Engineer: The target is a DUF4347 domain-containing protein from Micromonospora.

Target sequence: MPKLKGVFCVEGEWDRDLTKRRSVLPTLDMLERLGSLKHIHKSAVTPEQLKYFLEQWSSQRYSSYEVGFFALHGAPSQMWLSNSHFTSIDEVAGWMSGRWQGKRIYIGGCSVLRGSDTYLTDFLYETGASMMCGFTKQVDWIESAAFETVILDRLVNSGKVNSVEQLASSARWAPLANHLGFRVVYASGHSVKIPSMRAADSAAPV

Starting minibinder: NPFESPEDEGLPPEERARRRRLRRRLRALEPQFKRALHRYMNPDDGEGNPALWRRVVDILKQILETHNAL

Predicted starting complex, target first:
């Protein structure tokens, strides 16, 4: 059997109310129990905590965790960690310069992928990550979580850098991917939004 | 016991029983999610069925709601 590959997840605060328990951890635990992936899950509520965990993830010890999952609120090119604590993808790129060769990034928060092509491409170039993907729209938590299980499985278990784009463009997934504003950006500078129509009628695979 | 957790220590007997029921429900729902997702991804007719997708989403909703009730 193939060796199980991993997701390194850093999760920010979803809610200011500390009694709320919303988290991606139950979904990650389920995926691991079902044999899809292994995972590391850490909470980070300040930029210093985020940097600490990303430095750990960048070490050779965790080389089998090739997918980074940023589970946090977002704005164009910004990641919200907690009330009053934000960081930009540019700041993260500065911390992680050259350290993410071959890694793939999934942003589970809304709108981070609404950043300019220049910011997103510069992030990938600076860190060395092969690609990133995420949502450009405000998304329903549960429907996006269902799609997210498929995204994470594909990112972890496929060796092709464009495999999640191919999945998202397929007839089965394109209507959902379009509705959520799913986007893929590559280190080459190529950026893809999934078409609003006719993924099912796409003769492109000719 | 896979349905008990150290987190339950010190809770009233009724609350411990409620949490065991919720954990049992989670472990029953997760294989259903996997099967529903597999069926959606491998339909008999070659196209996605909206009802199959609604089933996937509905099972995941029940999983997350059950977890949140813990």
């Amino acid at each position: 059997m193939p060796k199980l590959k991993g997701v390194f997840c850093v999760e920010g605060e979803w809610d200011r109310d500390l009694t709320k328990r919303r988290s991606v951890l139950p979904t990650l635990d389920m995926l691991e129990r079902l044999g899809s992936l292994k995972h590391i899950h850490k909470s980070a509520v300040t930029p210093e905590q985020l940097k600490y965990f990303l430095e750990q993830w960048s070490s050779q010890r965790y080389s089998s965790y090739e997918v980074g999952f940023f589970a946090l609120h977002g704005a164009p090119s910004q990641m919200w960690l907690s009330n009053s604590h934000f960081t930009s993808i540019d700041e993260v790129a500065g911390w992680m310069s050259g350290r993410w060769q071959g890694k793939r990034i999934y942003i589970g928060g809304c709108s981070v992928l609404r950043g300019s092509d220049t910011y997103l491409t510069d992030f990938l170039y600076e860190t060395g990550a092969s690609m990133m993907c995420g949502f450009t729209k405000q998304v329903d938590w549960i429907e996006s979580a269902a799609f997210e299980t498929v995204i994470l499985d594909r990112l972890v278990n496929s060796g092709k850098v464009n495999s999640v784009e191919q999945l998202a463009s397929s007839a089965r997934w394109a209507p959902l991917a379009n509705h959520l504003g799913f986007r893929v950006v590559y280190a080459s500078g190529h950026s893809v939004k999934i078409p609003s129509m006719r993924a099912a009628d796409s003769a492109a695979p000719v | 016991n896979p349905f008990e957790s150290p987190e339950d220590e010190g809770l009233p007997p009724e609350e411990r029983a409620r949490r065991r029921r919720l954990r049992r429900r989670l472990r029953a729902l997760e294989p259903q999610f996997k099967r529903a997702l597999h069926r959606y991804m491998n339909p008999d007719d070659g196209e996605g069925n909206p009802a199959l997708w609604r089933r996937v989403v509905d099972i995941l909703k029940q999983i997350l709601e059950t977890h949140n009730a813990l």

Analyst: All structures and binding outcomes here are computed predictions, not assay measurements.

Engineer: Is predicted binding gained or reduced with R27->V in the binder?

Analyst: Neither; it's about unchanged, so the starting design remains the template, the best so far on which each variant is built. R27, in the binder's first helix, sits near the target's R33, another positive charge. Valine removes that pairing but makes no lasting contact, which suggests the repulsion costs little.

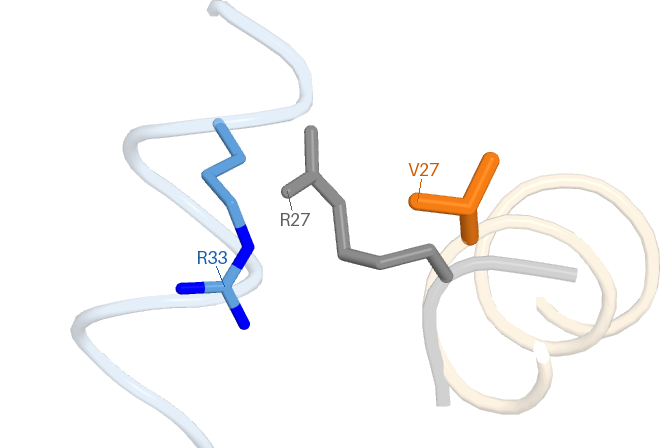
R27->V beside target R33, with the old side chain in gray, the new one in orange and the target in blue. The close-ups each come from a single predicted structure, whose polar contacts are dashed; the discussion ignores those that don't recur across predictions.

Engineer: Could you say whether E47->A is predicted to be a favourable substitution for binding?

Analyst: Yes, favourable, and this variant becomes the template. The glutamate, in the binder's loop, has no stable contact, while alanine just grazes target A171 and R172. Elsewhere, binder V57 comes to rest against target E143. A small, uncharged residue may let the loop settle more comfortably, though such light contacts hardly establish the cause.

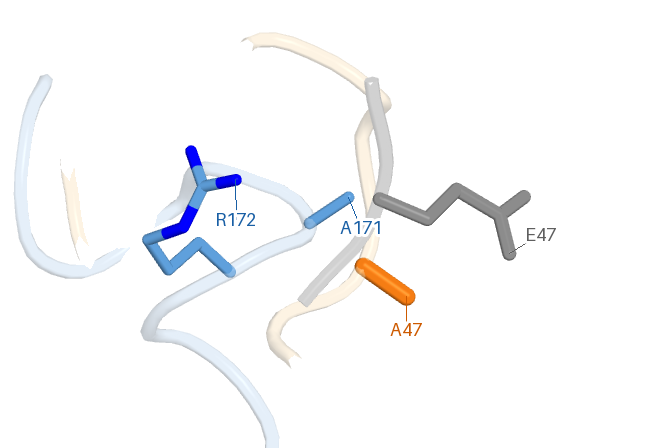
E47->A with target A171 and R172.

Engineer: Rate L64->V for predicted binding: helps, hurts, or neutral?

Analyst: Neutral, so the template keeps leucine. L64, in the binder's second helix, lies against target P26. Valine meets target I142 instead, as do binder L60 and K61, and L60 also reaches target M30. One set of nonpolar contacts seems to replace another of similar worth.

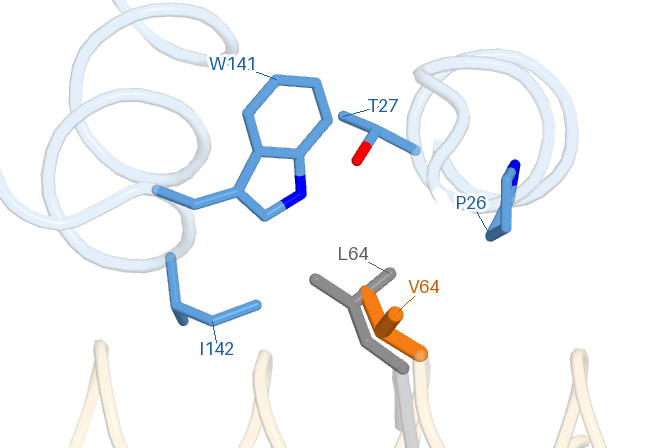
L64->V with target P26, T27, W141 and I142.

Engineer: Does F33->S give the target a stronger predicted partner than the template?

Analyst: No, a far weaker one, and F33 stays. From the first helix, its ring presses against target M30 and T149. With serine, the binder cannot be placed reliably on the target, so there are no new contacts to read. A small polar side chain probably leaves that patch uncovered.

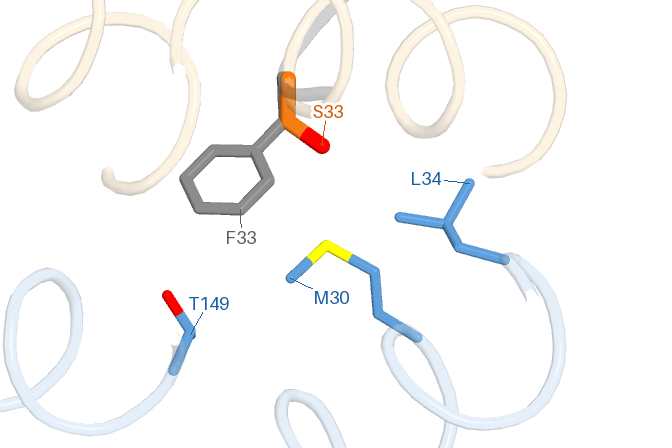
F33->S, with the variant laid onto the template's pose, near target M30, L34 and T149.

Engineer: How does the Y40->D variant stack up against the template on modelled binding?

Analyst: Far behind it, so the tyrosine is kept. Y40, in the first helix, rests against target R172 and W173. Its backbone hydrogen-bonds to R172, and its side chain bonds to that residue's backbone. Aspartate keeps all of this except the side-chain bond.

Nearby, binder M41 loses target W173, and binder W53 loses both its hydrogen bond to target E143 and its contact with A146. A new backbone bond from binder R39 to target R172 and a contact between binder V57 and target A146 do not make up the difference. The tyrosine may help seat its neighbours as well as itself.

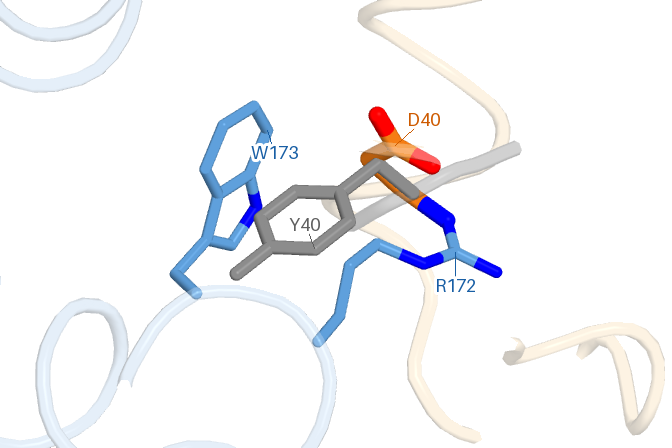
Y40->D, with the old binder laid onto the new pose, beside target R172 and W173.

Engineer: Identify the impact of E30->I on the binder's computed binding strength.

Analyst: It decreases sharply, and the template stands. E30, in the first helix, lies against target M30 and forms a salt bridge with target R33. Isoleucine could offer nonpolar contact but cannot pair with the charge. That is a plausible cause, although the variant's placement is too uncertain to show it.

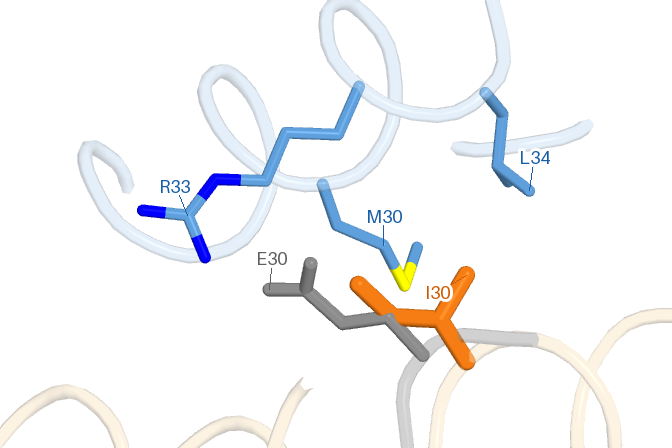
E30->I with target M30, R33 and L34.

Engineer: Is predicted binding gained or reduced with G48->Q?

Analyst: Reduced, so glycine remains. G48, in the binder's loop, only brushes target R172, whereas glutamine hydrogen-bonds to the backbone of target A171. The added bond doesn't explain a loss. Perhaps the loop needs a backbone shape that glycine adopts more easily.

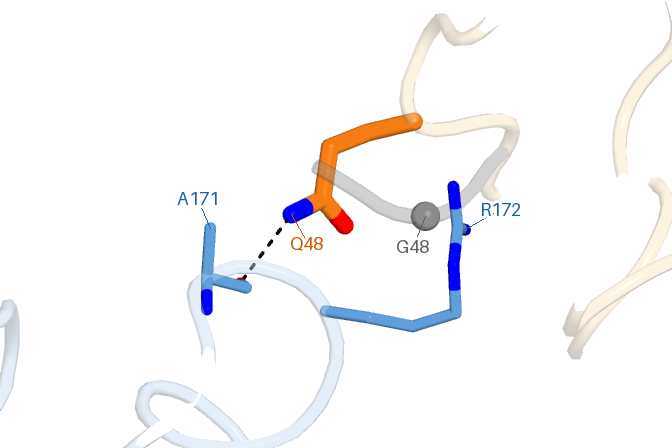
G48->Q with target A171 and R172.

Engineer: Could you say whether L60->F is expected to be favourable for binding?

Analyst: No, unfavourable, and it is set aside. L60, in the second helix, sits against target A145 and A146. Phenylalanine keeps those and extends to target T27, M30 and T149. Binder E30 gains target L34 and binder I63 gains target M30, while binder V57 loses target E143. The larger ring may crowd the site and shift the helix, so touching more need not mean fitting better.

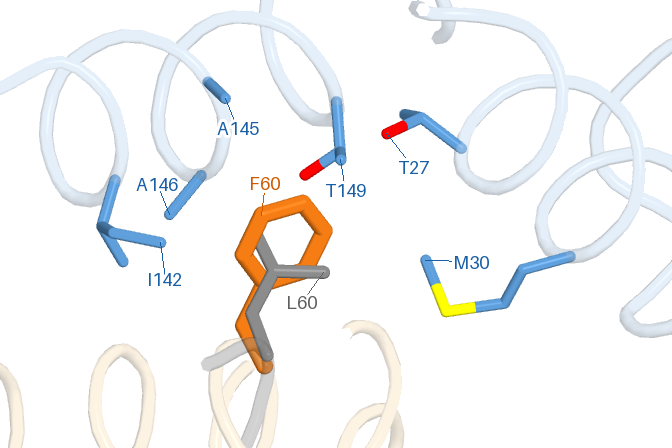
L60->F with target T27, M30, I142, A145, A146 and T149.

Engineer: Rate P31->Q for modelled binding: helps, hurts, or neutral?

Analyst: Helps, and the template now carries Q31 along with A47. Both proline and glutamine only skim target L34, so the contacts don't account for the gain. Position 31 lies within the first helix, however, where proline lacks the backbone NH for a helical hydrogen bond. Glutamine may steady the stretch that presents binder E30 and F33.

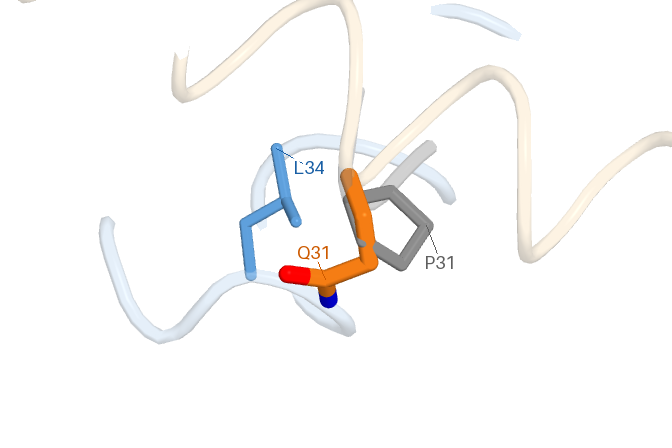
P31->Q with target L34.

Engineer: With Q31 in place, does E30->I give the target a stronger predicted partner than the template?

Analyst: No, a far weaker one again, so E30 stays. The glutamate still meets target M30 and pairs with R33, and the isoleucine variant again has no dependable placement. Removing the neighbouring proline does not appear to make the glutamate dispensable.

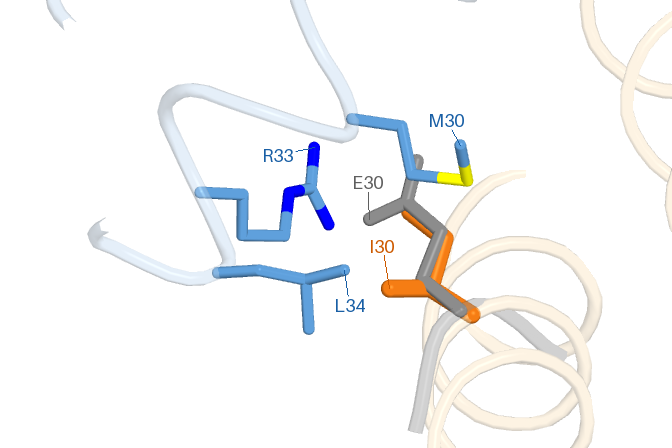
E30->I beside target M30, R33 and L34.

Engineer: How does the I63->V variant stack up against the template on computed binding?

Analyst: Roughly level, and isoleucine is retained. In this template, I63 on the second helix makes only glancing contact with target M30. Valine settles against M30, and binder L60 does too, but this rearrangement seems to bring no net benefit.

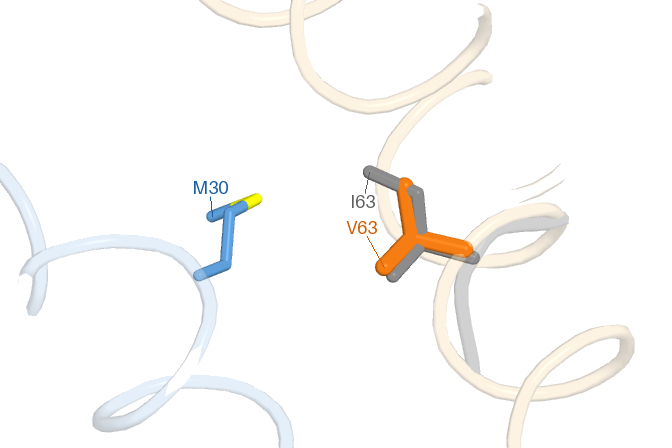
I63->V with target M30.

Engineer: Identify the impact of P43->A on predicted binding strength.

Analyst: It is essentially unaffected, so proline stays. Either residue at this loop position hydrogen-bonds to target R172 through its backbone, which may be why the side chain matters little. Binder G46 loses its own backbone bond to R172, at no evident cost.

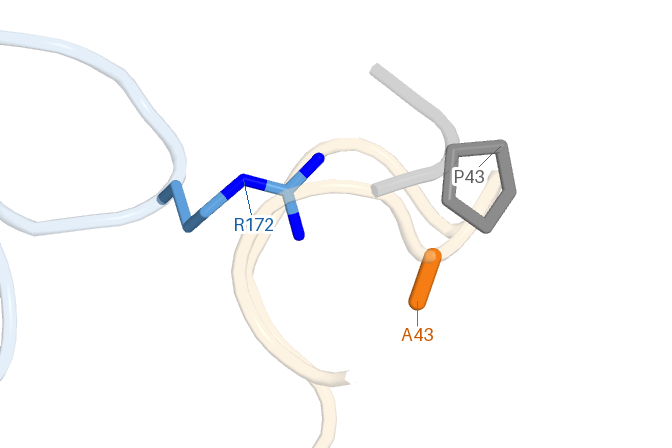
P43->A with target R172.

Engineer: Is modelled binding gained or reduced with I59->V?

Analyst: Neither; it's about the same, and the template is unchanged. Position 59 is in the second helix, and neither residue holds a contact with the target. Trimming a carbon there appears to be tolerated.

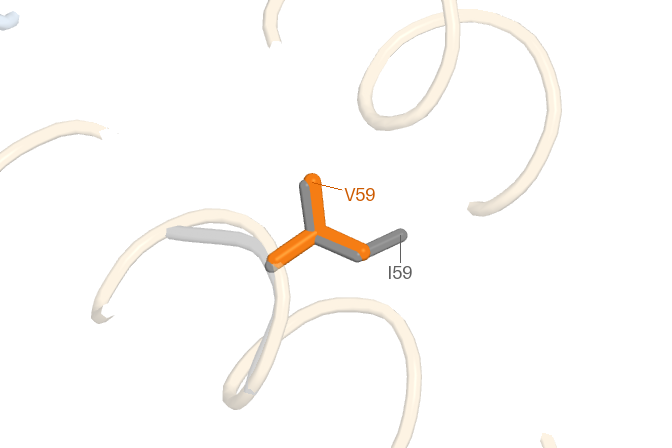
I59->V, with no target residue near enough to be drawn.

Engineer: Could you say whether E30->A is predicted to be favourable for binding?

Analyst: No, strongly unfavourable, and glutamate is kept. Alanine still touches target M30 and adds L34, but the salt bridge to R33 is gone. So are the backbone bond from binder G46 to target R172 and the contact of binder V57 with target E143. Since both a small and a larger nonpolar residue fare badly, the negative charge is probably what counts.

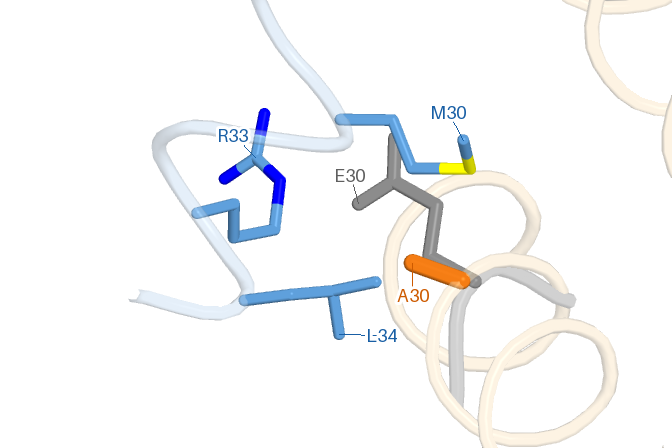
E30->A with target M30, R33 and L34.

Engineer: Rate F33->Y for predicted binding: helps, hurts, or neutral?

Analyst: Neutral, so phenylalanine remains. Tyrosine preserves the contacts with target M30 and T149, and adds hydrogen bonds to T149 and the backbone of target A146. Those may only repay the cost of taking its hydroxyl out of water. Set beside the serine variant, this suggests the ring does the work.

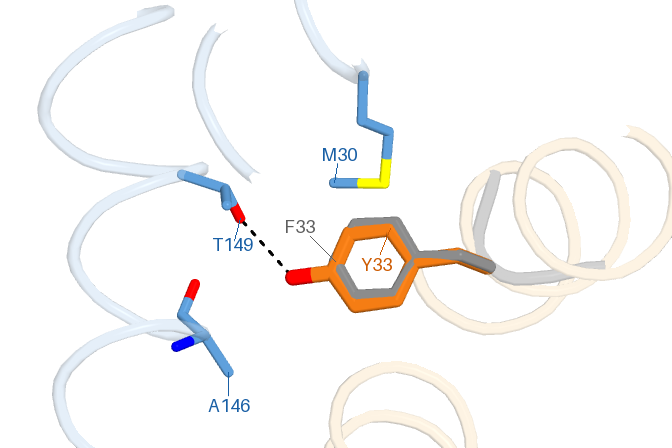
F33->Y with target M30, A146 and T149.

Engineer: Which design is best overall?

Analyst: The one combining E47->A and P31->Q. It is predicted to bind far better than the start, and its interface is modelled with confidence.

Final sequence: NPFESPEDEGLPPEERARRRRLRRRLRALEQQFKRALHRYMNPDDGAGNPALWRRVVDILKQILETHNAL

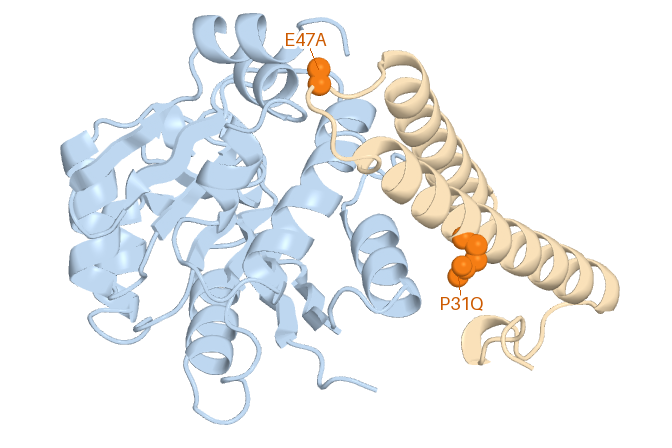
The whole final complex, with the target in pale blue, the binder in pale orange and the side chains from P31->Q and E47->A as orange spheres.

Engineer: What does this target want from a binder?

Analyst: The predictions favour a first helix with an acidic residue at 30 to pair with target R33, an aromatic ring at 33 over target M30 and T149, and tyrosine at 40 against target R172 and W173. They prefer glutamine to proline at 31. In the loop, they favour alanine over glutamate at 47, which in the final model touches target A203, and glycine over glutamine at 48.

On the second helix, leucine suits position 60, facing target A145 and A146, while valine is tolerated at 59, 63 or 64. Binder W53 hydrogen-bonds to target E143 and nestles against A146, W173 and L176, and binder D44 in the loop forms a salt bridge with target R172, though no variant tests either.

The predictions argue against a nonpolar residue at binder position 30, replacing the rings at 33 or 40 with small polar or acidic side chains, and adding bulk at 48 or 60, even when it brings new contacts.